Client: What stands out at this site on Pseudomonas immunity protein 50, from a polymorphic toxin system?

Consultant: A loop phenylalanine, which several binder side chains meet, with acidic residues nearby. Every structure and outcome here is a computed prediction, with no binding measurements behind it.

Client: These are my sequences.

Target: MMFYYVEPEVAGGLGDGAVMDTAVNPPLVSELEYEFSGWLGDELLESFPCFVVTKNLAAALMRYQFTGFVLDAVVVTKTEEFNIIHPSTILPGFHWLKVHGVAGVSDFGIAQDCRLVVSEVALGVIRGCRFDHADVEVYSKA

Starting binder: MKRLRRYKIYRARYQYQSRKVEKFYGEQGERFYKKNPNNPKKVRELMKLLIKAYRRAMRKLEEEFNPFIEQLMKER

Predicted starting complex, target first:
């Protein structure tokens, strides 16, 4: 089975409501706020070390028995600039995609360099949604 | 040794995220020109806002990564 590095769109950063413990590697986030500064429309997004997915993509993923993640709540906010620059953009609902799997083994995993790694089947589901601004590269297991 | 490896990892993630932010604001700038082909005054006003927003976004990204670096320097 093929696996892929995925570096999703970064549409924002962690908001003030996010709670992070940097004493561990990768950092442990216990509460997530994702503050949008802009959105190009991808349904899988990153703000290190966290990922979020639209409710639409979450529903698509939950139709499968994919390993290596759980979904949790995320608080979504916008910068002032977002509303001024993108007055007609309406954000959908999002979930926190909490990835705990092993890269190259689980359908969703974190590599040693902290990149997201997904299975070929999981990538196929993601590509069934809006996914135009991510970088995708074959995961090398050597 | 472990501290240096973790620093390099976080630095690389910072670099990747910086590239994504730069791509976003570059594409928005191009969109401003496309949507306003005969209104250079409006484009200049929008570009001023975009540059300000870009600078704030980059500052916020640095602030998000600085605690990782500072925490690693505290580990002994």
């Amino acid at each position: 089975m093929m696996f892929y590095y995925v570096e999703p769109e970064v549409a924002g950063g962690l908001g003030d409501g996010a709670v992070m413990d940097t004493a561990v590697n990768p950092p442990l986030v216990s509460e997530l706020e994702y503050e949008f500064s802009g959105w190009l429309g991808d349904e899988l997004l990153e703000s290190f070390p966290c990922f979020v997915v639209t409710k639409n993509l979450a529903a698509a993923l939950m139709r499968y028995q994919f390993t290596g993640f759980v979904l949790d709540a995320v608080v979504v906010t916008k910068t002032e600039e977002f509303n001024i620059i993108h007055p007609s953009t309406i954000l959908p609902g999002f979930h926190w995609l909490k990835v705990h799997g092993v890269a190259g083994v689980s359908d969703f995993g974190i590599a040693q360099d902290c990149r997201l790694v997904v299975s070929e089947v999981a990538l196929g589901v993601i590509r069934g949604c809006r996914f135009d601004h991510a970088d995708v590269e074959v995961y090398s297991k050597a | 040794m472990k501290r240096l490896r973790r620093y390099k990892i976080y630095r690389a993630r910072y670099q990747y995220q910086s590239r994504k932010v730069e791509k976003f604001y570059g594409e928005q700038g191009e969109r401003f020109y496309k949507k306003n082909p005969n209104n250079p005054k409006k484009v200049r006003e929008l570009m001023k806002l975009l540059i300000k927003a870009y600078r704030r976004a980059m500052r916020k990204l640095e602030e998000e990564f600085n605690p990782f670096i500072e925490q690693l320097m505290k580990e002994r």

What does Y10→R + F68→I in the binder do to binding?

Consultant: Predicted binding weakens, and the mutant has no reliable pose. Binder Y10 hydrogen-bonds to target N25, and both original rings rest against target P27 and F48. Stripping two aromatics from one patch may be too much, but their effects cannot be separated here.

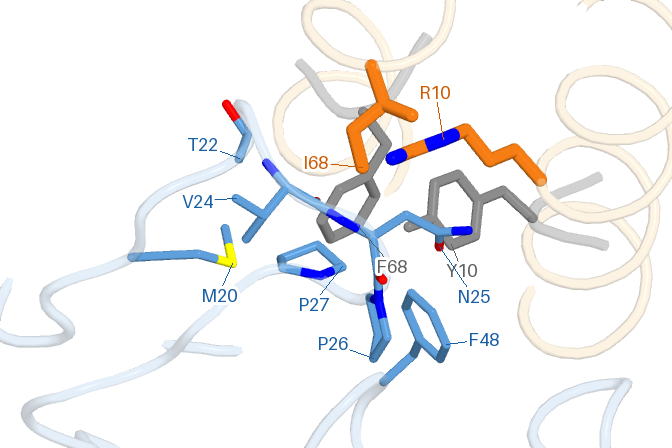
Y10→R + F68→I near target N25, P27 and F48, with old side chains gray, new ones orange and target residues blue. Only one of the repeated predictions is pictured each time, with dashes for its possible hydrogen bonds; the text counts only contacts that most of the models share.

Client: How does R13→P look?

Consultant: Poor: modelled binding deteriorates, with no dependable placement. Binder R13 forms salt bridges with target E7 and E46 and lies against F48, C114 and R115. Proline removes the charge and probably disturbs the first helix too.

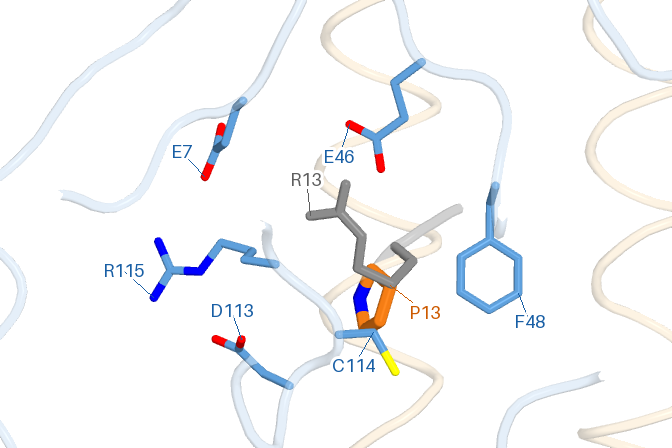
R13→P near target E7, E46 and F48.

Client: With K20→L, is the complex more or less stable?

Consultant: Less stable, by prediction, and its geometry is uncertain. Binder K20 pairs with target D135, hydrogen-bonds to the E7 backbone and touches V10. Leucine can supply only the nonpolar contact.

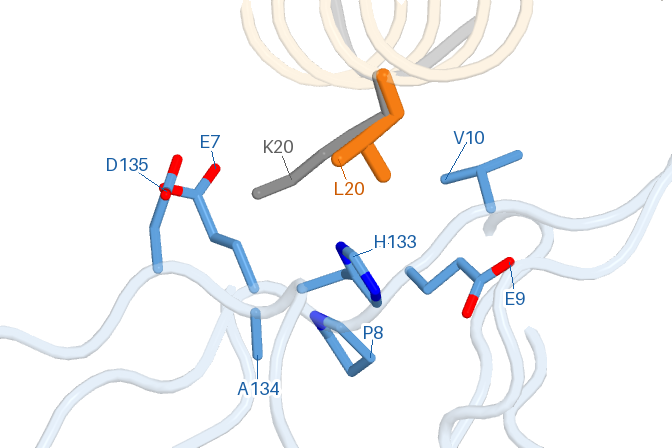
K20→L, laid onto the earlier pose, near target E7, V10 and D135.

Client: What follows from E64→A?

Consultant: Weaker predicted binding, without a trustworthy pose. On the binder's second helix, E64 lies against target G13 and L14 and hydrogen-bonds to the L14 backbone. Alanine is presumably too short to hold this edge.

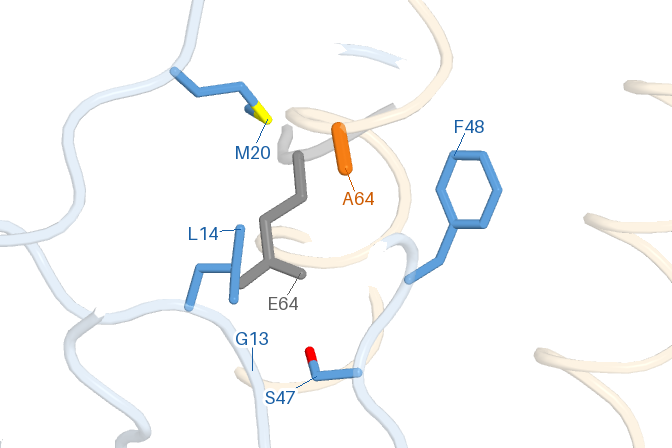
E64→A near target G13 and L14.

Client: How about R13→T?

Consultant: Unfavorable: computed binding falls and the placement is unresolved. Threonine disrupts a helix less than proline, so the shared problem is probably losing arginine's reach and charge beside target E7 and E46.

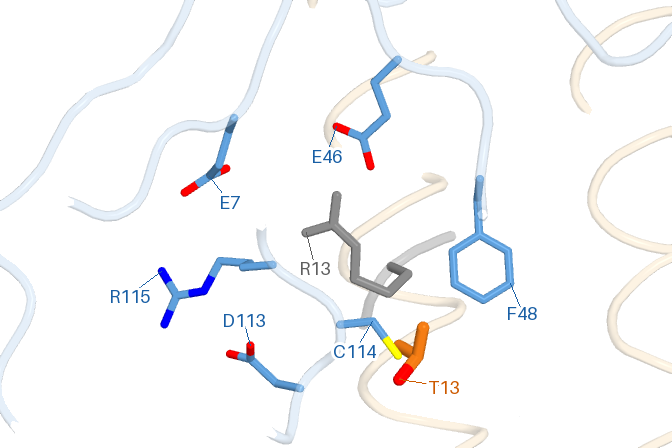
R13→T near target E7, E46 and F48.

Client: Would I9→M + A53→P change stability?

Consultant: The complex is predicted to be about equally stable. Binder M9 meets target D113 and C114, as isoleucine does. P53 keeps alanine's contact with target E81 and adds S37 and T79, without net benefit. The starting design remains the incumbent.

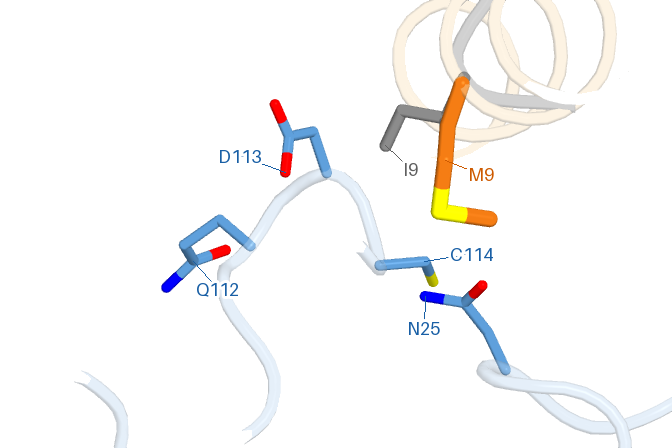
I9→M near target D113 and C114.

Client: What effect does K20→V have?

Consultant: Binding is expected to weaken, and no convincing pose emerges. Like leucine, valine cannot pair with target D135, which suggests that hydrophobic contact is an inadequate replacement for lysine's amine.

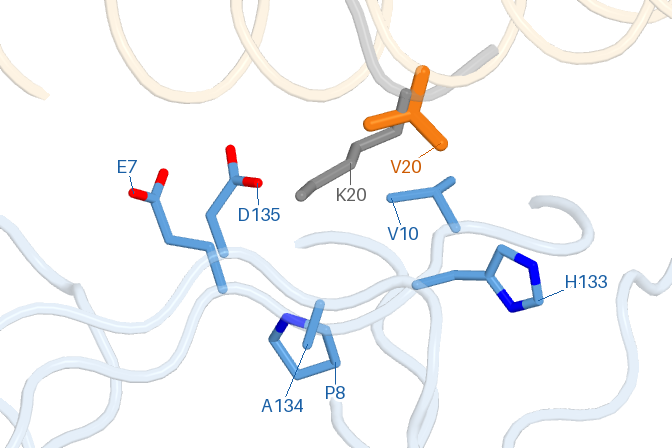
K20→V near target E7, V10 and D135.

Client: How does R13→N + F68→I fare?

Consultant: Poorly: modelled binding drops, leaving the arrangement in doubt. Asparagine cannot make arginine's salt bridges, and isoleucine removes a ring from target F48. The other mutants at binder position 13 suggest that losing arginine could be enough to explain it.

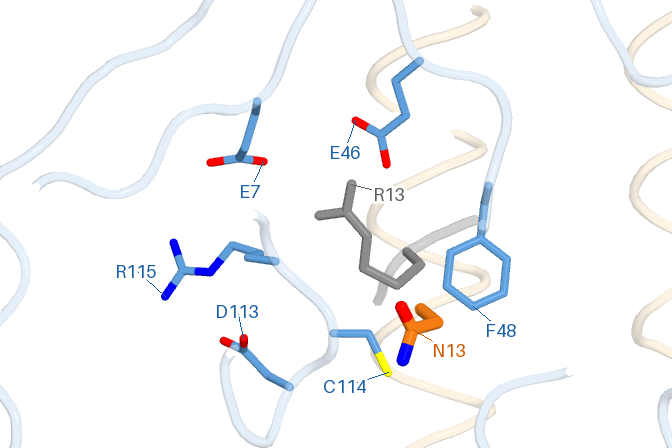
R13→N near target E7, E46 and F48.

Client: Does Q71→D make the complex more or less stable?

Consultant: More stable in the prediction, so this becomes the incumbent. Binder Q71 only grazes target T22 and A23, and aspartate has no consistent partner. Elsewhere, binder Y16 gains hydrogen bonds to the target backbone at E7 and P8, while binder K20 leaves E7. The local contacts do not explain the gain.

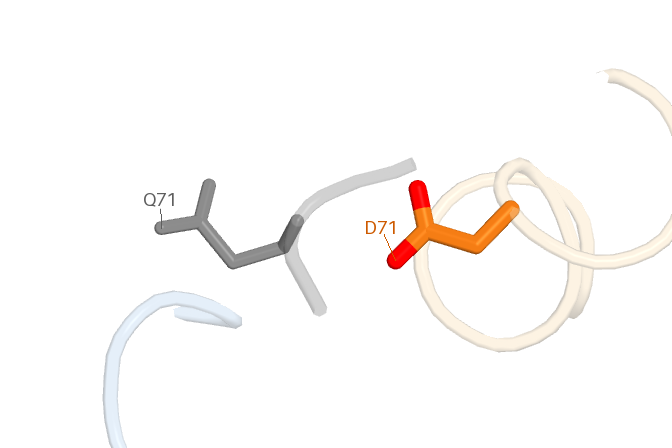
Q71→D, with the old binder laid onto the new pose and no target residue close enough to draw.

Client: And the consequence of P67→T?

Consultant: Much stronger predicted binding, and the substitution is kept. Threonine touches target T22 less than proline does, but binder D71 now meets T22 and hydrogen-bonds to the A23 backbone. Removing a proline plausibly lets the second helix settle against this target loop.

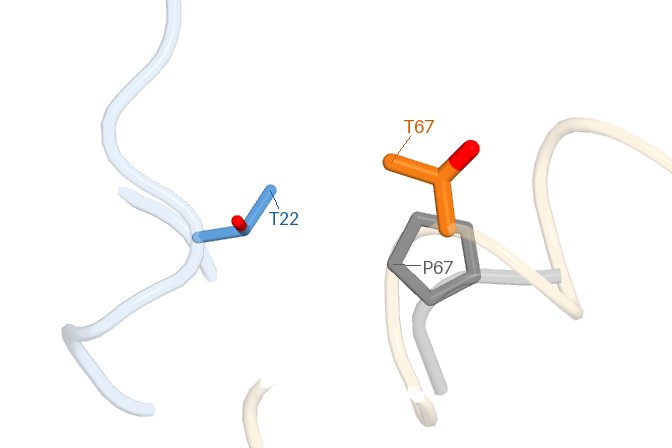
P67→T beside target T22.

Client: How does K20→Y look?

Consultant: Poor, with computed binding reduced. In the incumbent, binder K20 bonds to target D135 and the H133 backbone. Tyrosine gives up both and lies against target E9, V10 and L40. All three replacements lack the positive charge, which is the likely common cause.

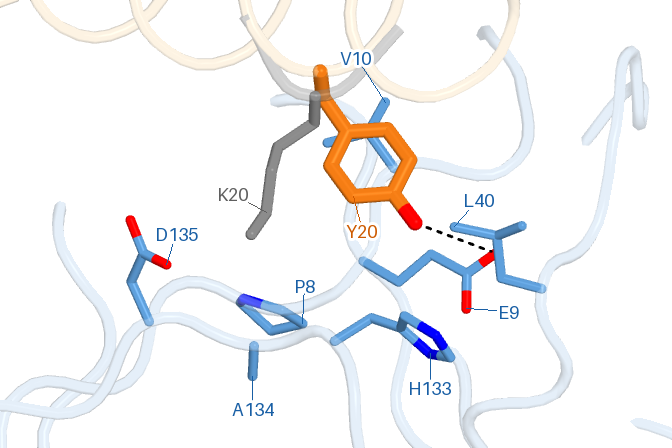
K20→Y near target E9, V10, L40 and D135.

Client: What would Q17→N do to stability?

Consultant: The modelled complex is far less stable. Binder Q17 sits against target V10 and F48 and hydrogen-bonds to the F48 backbone. With asparagine the binder shifts, and the residue merely brushes target S37. The amide is the same but one carbon closer to the helix, so reach appears critical.

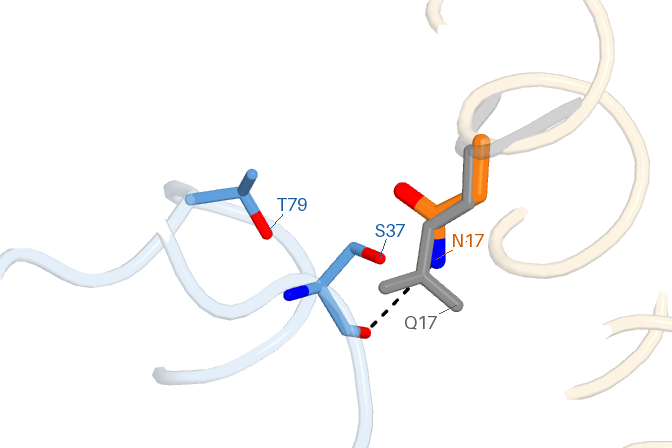
Q17→N, with the old binder laid onto the new pose, near target S37 and T79.

Client: What does E27→I + F68→I do?

Consultant: Predicted binding strengthens, giving a new incumbent. Binder I27 settles against target L40, a hydrophobic partner that glutamate hardly reaches. I68 keeps target M20 and P27 and trades F48 for T22, while binder Y14 picks up F48. Neither substitution can take sole credit, but F68→I is evidently acceptable in this setting. Binder E64 also loses its hydrogen bond to target L14, so that bond seems dispensable here.

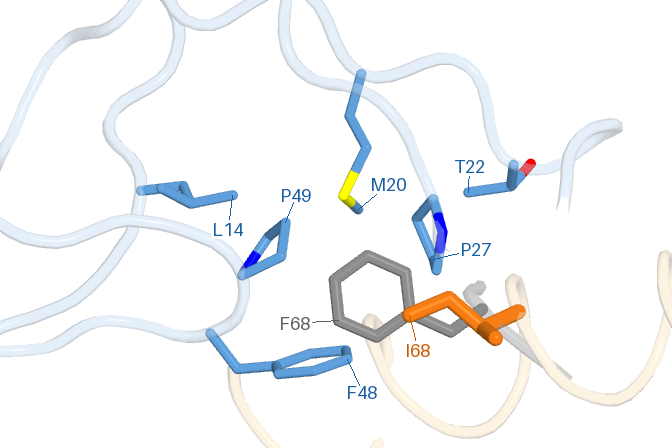
F68→I near target M20, T22, P27 and F48.

Client: What is the outlook for F24→S?

Consultant: Unremarkable: expected binding is about unchanged, so the incumbent stays. Binder F24 touches target G38, L40 and H86, whereas serine keeps only L40. New hydrogen bonds, from binder Q17 to target E46 and binder Y25 to the target S37 backbone, may compensate.

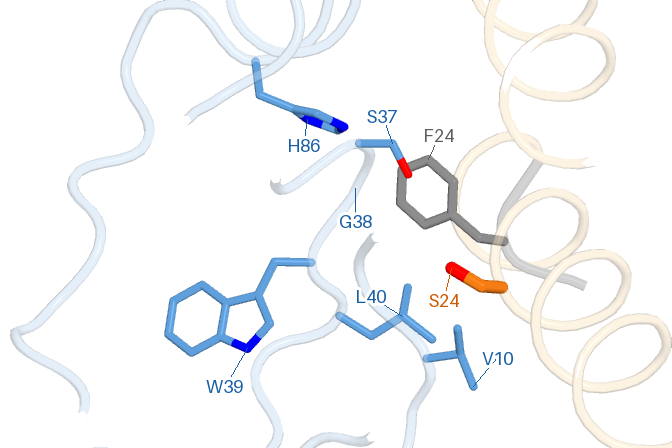
F24→S near target G38, L40 and H86.

Client: Is the complex more or less stable with F32→Y?

Consultant: About equally stable, as modelled, and the substitution is not kept. Binder F32 leans on target I85. Tyrosine makes only glancing contact, but binder F24 gains target W39 and I85, perhaps offsetting that.

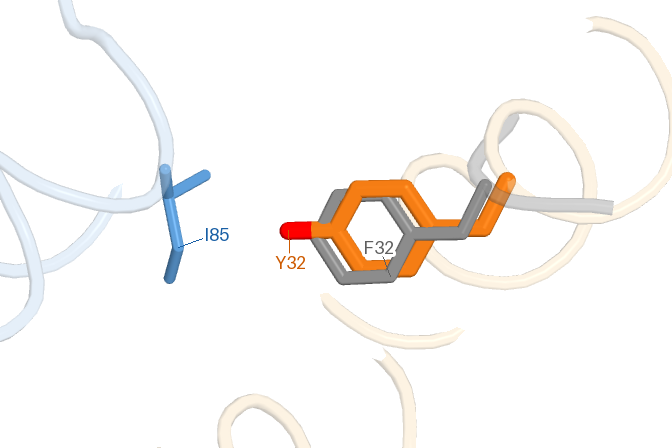
F32→Y beside target I85.

Client: What comes of Y25→F + L49→I + R56→Y?

Consultant: Stronger predicted binding, and all three are kept. Binder I49 fits against target E81, I84 and I85, where leucine only skims the first two. Y56 exchanges arginine's salt bridge with target E81 for a hydrogen bond to E35 and contact with T79. F25, like tyrosine, stays marginal. Binder K23 also gains target L40 and H133. Closer packing may help, though no substitution is isolated.

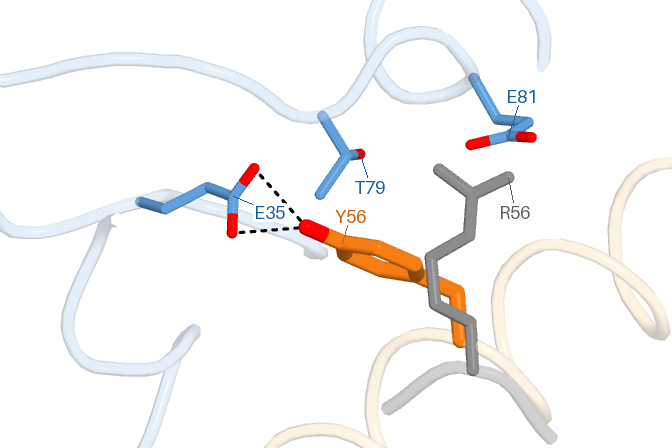
R56→Y near target E35, T79 and E81.

Client: Which design is best overall?

Consultant: That mutant, which carries Y25→F + E27→I + L49→I + R56→Y + P67→T + F68→I + Q71→D. Its interface is confidently modelled, and its predicted binding is far better than the starting design's.

Its sequence is: MKRLRRYKIYRARYQYQSRKVEKFFGIQGERFYKKNPNNPKKVRELMKILIKAYRYAMRKLEEEFNTIIEDLMKER

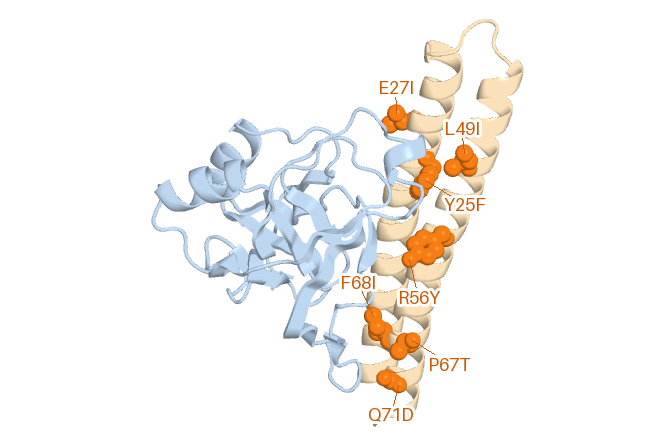
The final complex, with the target pale blue, the binder pale orange and side chains that differ from the start as orange spheres.

Client: So what does this target want from a binder?

Consultant: The predictions favor long polar side chains along the first helix: binder R13 for target E7 and E46, Q17 for the F48 backbone, and K20 for D135. Around them they favor nonpolar cover, with binder Y10, F65 and I68 around target F48, I27 on target L40, and I49 on target I84 and I85. Binder Y56 suits target E35, although I27, I49, Y56 and I68 are supported only in combinations. Near target T22, the binder does better with T67 and D71, while positions 9, 24, 32 and 53 appear to tolerate some change.

The predictions argue against removing the charge at binder position 13 or 20, shortening Q17, cutting E64 to alanine, keeping proline at 67, or making Y10→R + F68→I together.